Biochemist: How does a nanobody grip a surface where greasy and aromatic side chains lie among charges and exposed loop backbone? That is the problem on steroid Delta-isomerase from Comamonas testosteroni.

The target sequence is: MNTPEHMTAVVQRYVAALNAGDLDGIVALFADDATVEDPVGSEPRSGTAAIREFYANSLKLPLAVELTQEVRAVANEAAFAFTVSFEYQGRKTVVAPIDHFRFNGAGKVVSMRALFGEKNIHAGA

The starting nanobody is: QLQLVESGGGLVQAGGSMRLSCAASRNTLFYPVGWHRQAPGKQRELVAKIRLLDTDYADSVKGRFTISRDNTKNTVYLQMNSLKVEDTAVYYCAALDFTGRKLYWGQGTQVTVSS

Here is the predicted structure of the unmutated complex.
């Protein structure tokens, strides 16, 4: 179930759903008991309701999301580098995280961890 | 090193309005930013918080206080309407870094509501 092809396709669907503002499409990728730690070091969100709330809040602004390198997908894990761009009150922001997905035996994301720090956040003047 | 500076406090009559400002030394869009207050002899309590567009309020201020952000000025505001004598306190701006591990505080601004 967790072939590199499957895991890469899930990452691509995640990116597409973010670009489309497709909240249901994002949530459907996650297991019911999944966690989202975004950024790494913050309080993890656990379970479908918390994850839905997190992404609903993120999607209050239109996002432009682009993969910047090939997806790394091996065993039951994928990691991907990408950019998220948005504009808020006339200021453009670009965040350049590396996200990590761990998959369960049913091919659902059971853990998402977003690695970025202050150096990976670029706000325009 | 994030610095926070509160302003806008002072004396106001009950029923009046006041706006507090929290100017940050850098952008805090991804940081949870909150207003806390401490009345004499009482513990500091969270009044309102904002992260991106998500806001939350203490029950005692719902419908009277509004937290907002001007992202172009790195400033978070607390609009306080229908002020009561019990709102008298030192108001502090606080921001939690984007990892949730380090808390930054301003020096506070006094709000005094007279009857």

Structural biologist: Every structure and binding outcome here is computed, not measured. Numbering runs sequentially along each chain, without an antibody scheme. We compare each variant with the parent sequence, the best design so far.

Biochemist: In CDR1, binder Phe30 rests against target Phe86, Val95 and Ile121. What does F30Q do to affinity?

Structural biologist: It lowers predicted affinity, and the variant has no reliable pose. A polar amide probably suits that hydrophobic patch poorly.

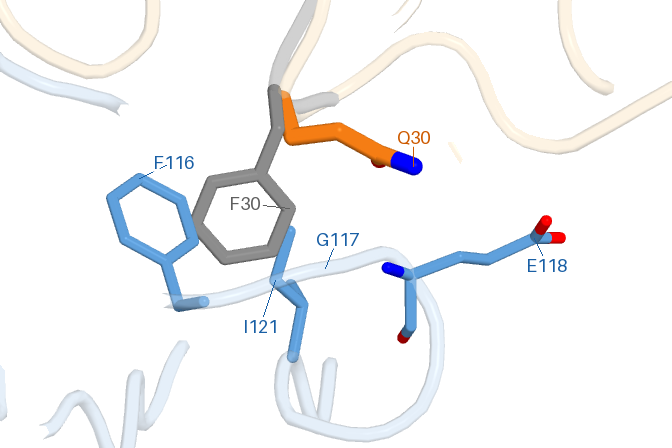
F30Q near target Phe116, Gly117, Glu118 and Ile121, with the old binder overlaid on the new pose, the old side chain gray, the new orange and target residues blue. Only one of the repeated predictions is pictured each time, with dashes for its possible hydrogen bonds; some don't hold up in repeat predictions, and the text doesn't count them.

Biochemist: In CDR3, binder Thr99 makes a backbone-to-backbone hydrogen bond with target Ser42. Is binding lost with T99S?

Structural biologist: No, predicted binding is preserved. Ser99 has no lasting contact, and contacts shift elsewhere, with binder Leu52 reaching target Phe86. The backbone bond seems replaceable, but the parent sequence keeps threonine.

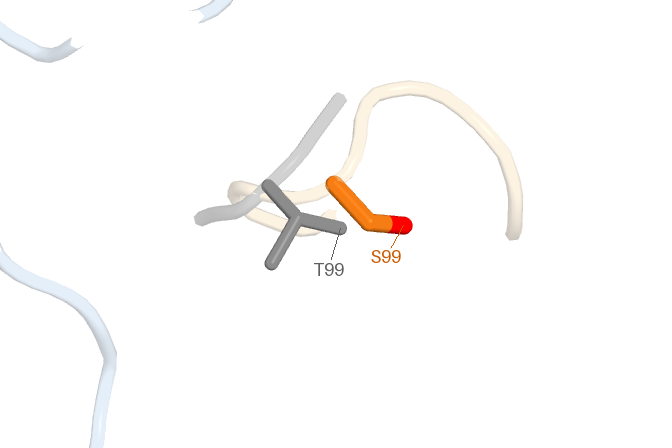
T99S, with the old binder overlaid on the new pose and no target residue near enough to draw.

Biochemist: In CDR2, binder Leu52 only grazes target Asn57. Is binding diminished in the L52Q variant?

Structural biologist: Yes, predicted binding is diminished, and the pose is uncertain. So faint a contact doesn't explain the loss.

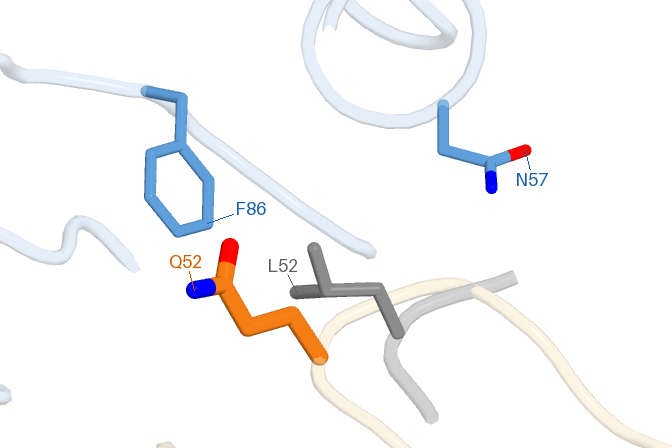
L52Q beside target Asn57 and Phe86.

Biochemist: Binder Asp54, also in CDR2, sits near the like charge of target Glu53. Does D54L improve binding?

Structural biologist: No, it's predicted to be roughly neutral, so aspartate stays. Removing the charge might ease repulsion, but without a trustworthy pose I can't say what leucine touches.

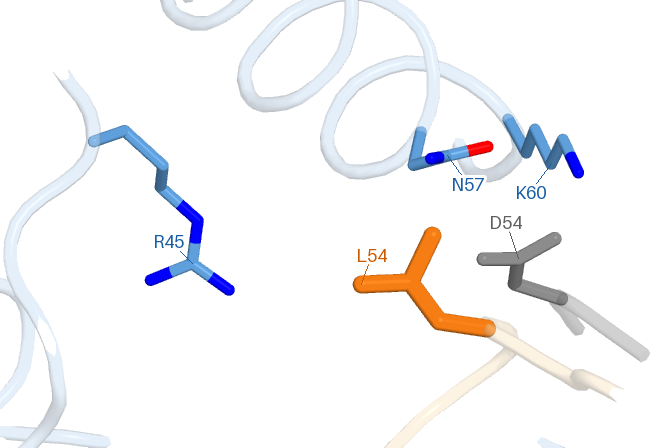
D54L beside target Arg45, Asn57 and Lys60.

Biochemist: Binder Tyr31 in CDR1 hydrogen-bonds to target Glu118, while binder Leu52 brushes target Asn57. What do Y31T and L52Q together do to affinity?

Structural biologist: They lower predicted affinity and leave the binder's placement unclear. L52Q is unfavorable alone, so we can't judge Y31T.

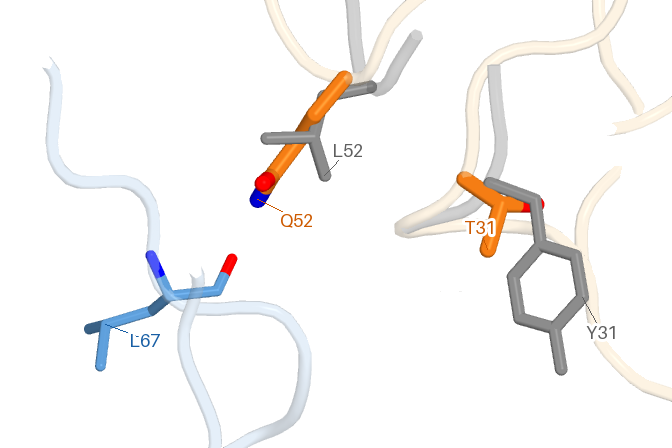
Y31T and L52Q with target Leu67, the old binder overlaid on the new pose.

Biochemist: In CDR2, binder Arg51 lies near another positive charge, target Arg45, and binder Leu53 nestles against target Lys60, Leu61 and Tyr88. Is binding lost with R51H plus L53Q?

Structural biologist: Yes, predicted binding declines, with no dependable pose. Losing leucine's nonpolar packing is a plausible cause, though either change could be responsible.

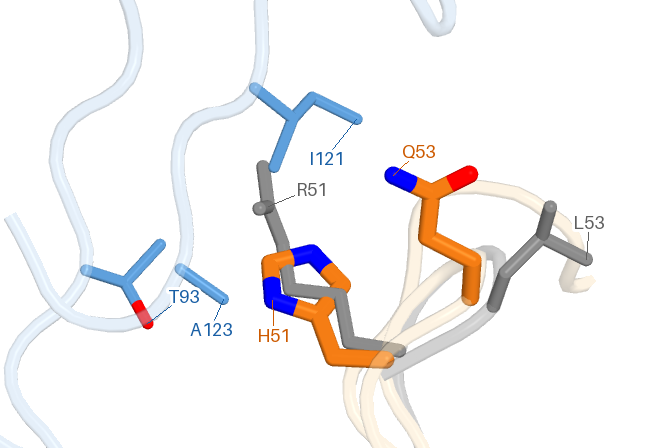
R51H and L53Q with target Thr93, Ile121 and Ala123, the old binder overlaid on the new pose.

Biochemist: Binder Leu29 in CDR1 touches target Phe86 and Tyr88, while Gly100 in CDR3 has no consistent partner. Is binding diminished with L29I and G100P?

Structural biologist: No, it's predicted to be undiminished, though neither change is kept. Binder Ile29 holds only target Phe86, and Pro100 finds no stable partner. Binder Tyr31 trades its bond to target Glu118 for packing against Ile121, so gains and losses may cancel.

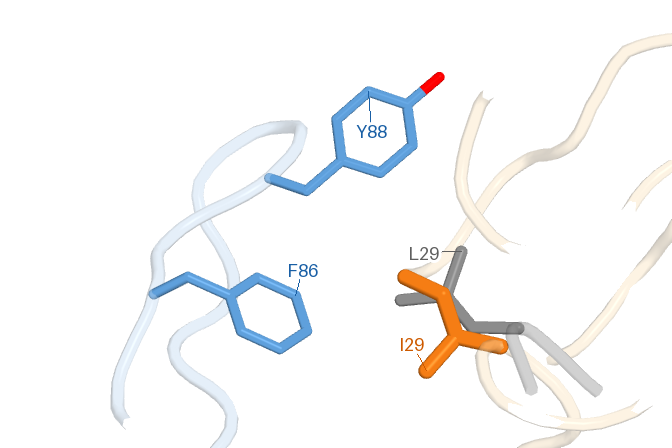
L29I beside target Phe86 and Tyr88.

Biochemist: Back to binder Tyr31 and its hydrogen bond with target Glu118. Does Y31R improve binding?

Structural biologist: No, the prediction is about level, and tyrosine stays. Arginine forms a salt bridge with the same glutamate. One polar interaction apparently substitutes for another, perhaps because pairing charges also means stripping water from them.

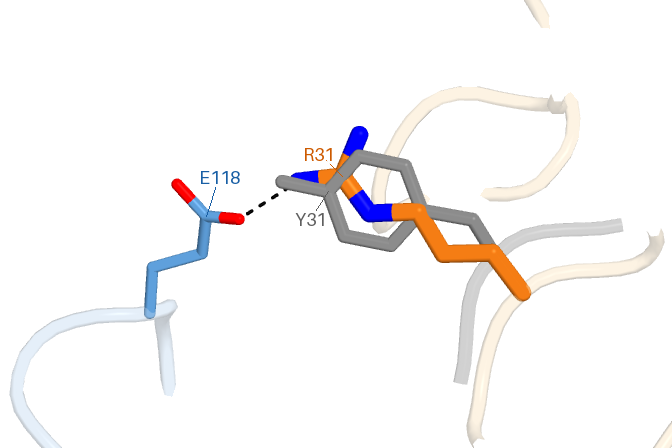
Y31R beside target Glu118.

Biochemist: Binder Phe98 in CDR3 lies against target Pro39, Phe116, Gly117 and Glu118, and binder Arg51 is near target Arg45. What do R51L and F98N do to affinity?

Structural biologist: They lower computed affinity, and no convincing pose emerges. Small, polar asparagine may cover that patch poorly, but its effect can't be separated from that of R51L.

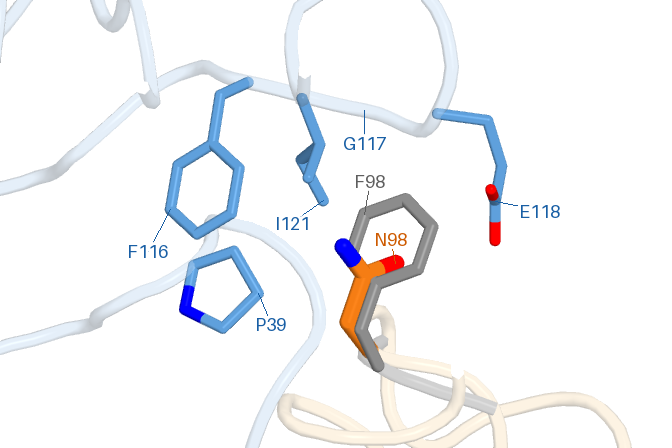
F98N beside target Pro39, Phe116, Gly117, Glu118 and Ile121.

Biochemist: F98I alters the same ring on that patch, and P32T alters a CDR1 proline with no persistent target contact. Is binding lost with the pair?

Structural biologist: No, there's a large predicted gain, and this becomes the parent sequence. Binder Ile98 touches target Pro39 and Gly117, while binder Thr32 has no regular partner. A compact, branched side chain may fit better, or replacing proline may let CDR1 settle differently. Neither change can take sole credit.

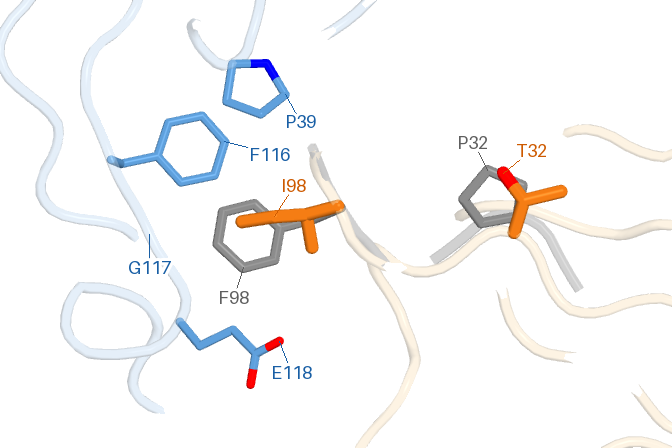
F98I and P32T with target Pro39, Phe116, Gly117 and Glu118.

Biochemist: With binder Ile98 now on target Pro39 and Gly117, is binding diminished in the I98Y variant?

Structural biologist: Yes, predicted binding is greatly diminished. Tyrosine touches target Gly117 and Glu118 and hydrogen-bonds to the latter's backbone, but leaves Pro39. Binder Leu29 and Phe30 lose target Tyr88 and Phe86, respectively. I infer that the larger ring displaces the binder, costing more than the new bond repays.

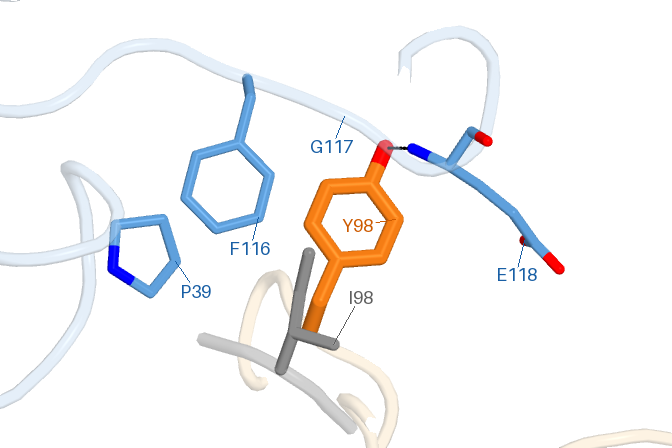
I98Y beside target Pro39, Phe116, Gly117 and Glu118.

Biochemist: Binder Phe30 still meets target Phe86, Val95 and Ile121. Does F30L improve binding?

Structural biologist: Yes, predicted binding improves, and the change joins the parent sequence. Leucine touches only target Ile121, so contacts alone don't explain the gain. Given the glutamine result, this position may prefer a modestly sized side chain that is still hydrophobic.

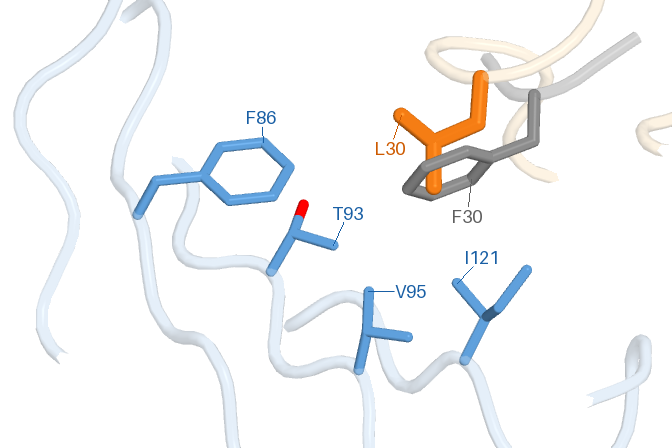
F30L beside target Phe86, Thr93, Val95 and Ile121.

Biochemist: In this parent sequence, binder Asp54 forms a salt bridge with target Lys60. What does D54I do to affinity?

Structural biologist: It raises predicted affinity and is carried forward. Isoleucine lies against target Asn57 and Lys60, and lysine's long hydrocarbon stem can offer nonpolar surface. Since leucine is neutral in the earlier background, side-chain shape or the intervening changes probably matter too.

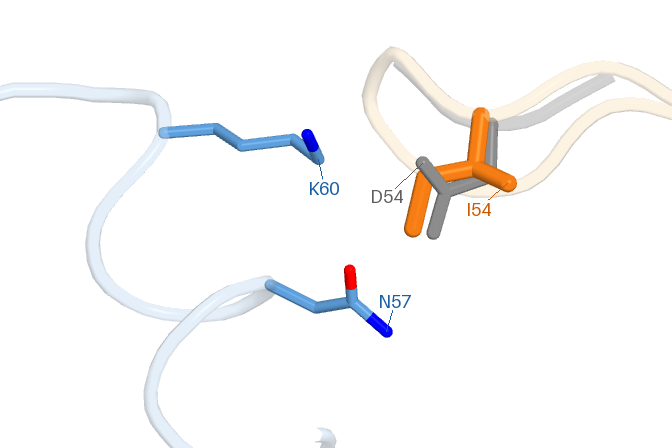
D54I beside target Asn57 and Lys60.

Biochemist: Binder Arg51 now has no sustained target contact. Is binding lost with R51D?

Structural biologist: Yes, predicted binding declines sharply, and the pose is unresolved. Direct contacts offer no explanation. Arginine may support the binder's own loop structure or charge balance.

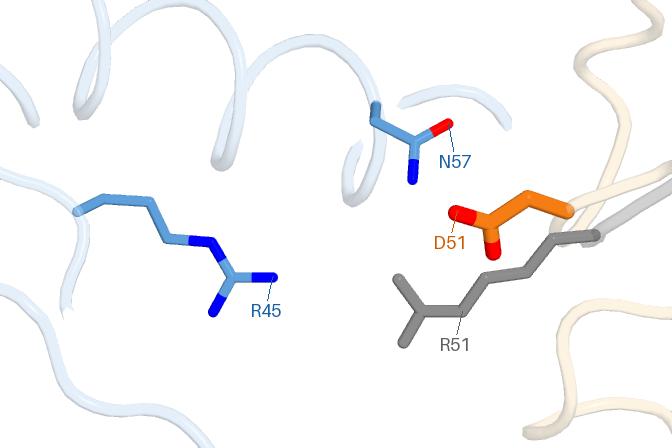
R51D with target Arg45 and Asn57.

Biochemist: Binder Leu30 touches target Ile121, and binder Ile98 now reaches target Pro39, Phe116, Gly117 and Ile121. Is binding diminished with L30F and I98F?

Structural biologist: Yes, greatly, in the prediction. Binder Phe30 spreads over target Phe86, Thr93, Val95 and Ile121, and binder Phe98 swaps target Ile121 for Glu118. Meanwhile, binder Asn27, Tyr31 and Ile54 lose packing against target Ala123, Glu118 and Lys60, respectively. Together the rings may keep the rest of the interface from seating well.

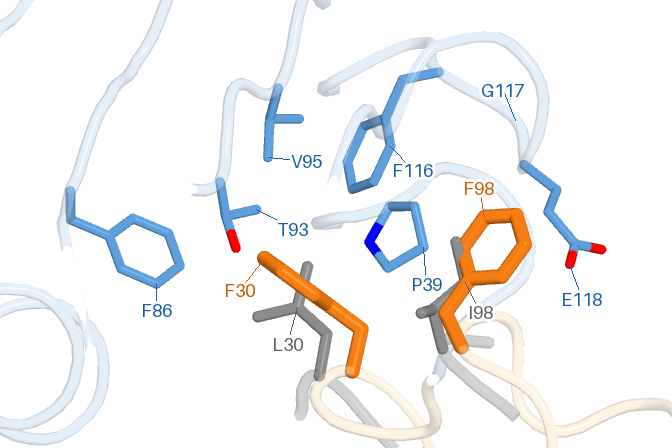
I98F and L30F with target Pro39, Phe86, Thr93, Val95, Phe116, Gly117 and Glu118.

Biochemist: Which design is best overall?

Structural biologist: The one carrying F30L, P32T, D54I and F98I. It is predicted to bind far better than the start, with a confidently modelled interface.

Its sequence is: QLQLVESGGGLVQAGGSMRLSCAASRNTLLYTVGWHRQAPGKQRELVAKIRLLITDYADSVKGRFTISRDNTKNTVYLQMNSLKVEDTAVYYCAALDITGRKLYWGQGTQVTVSS

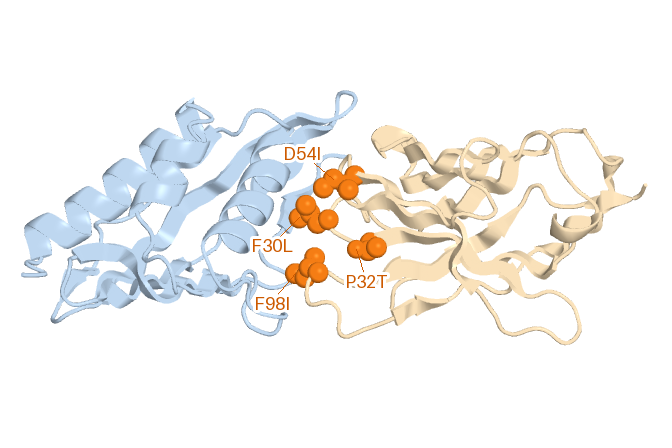
The whole final complex, with the target pale blue, the binder pale orange and side chains that differ from the start as orange spheres.

Biochemist: So what does this target want from a binder?

Structural biologist: The predictions favor aliphatic side chains at three binder positions: Leu30 against target Ile121, Ile54 against target Asn57 and Lys60, and Ile98 against target Pro39, Phe116, Gly117 and Ile121. Binder Thr32 accompanies them, its own contribution unknown. Binder Leu29 and Leu53 add packing around target Tyr88.

Polar contacts complete the modelled interface. Target Glu118 pairs with binder Arg26 and Tyr31, and arginine also serves at position 31. The binder's framework residues Arg69, Asn71 and Asn74 hydrogen-bond around target Gln89 and Arg91, and binder Arg101 bonds to the backbone of target Gly41, though none of those four is varied.

The predictions also favor keeping binder Arg51 and Leu52, despite their sparse contacts. They argue against glutamine at 30 or 52, aspartate at 51, tyrosine at 98, and phenylalanine at 30 and 98 together, even though those rings touch more of the target locally.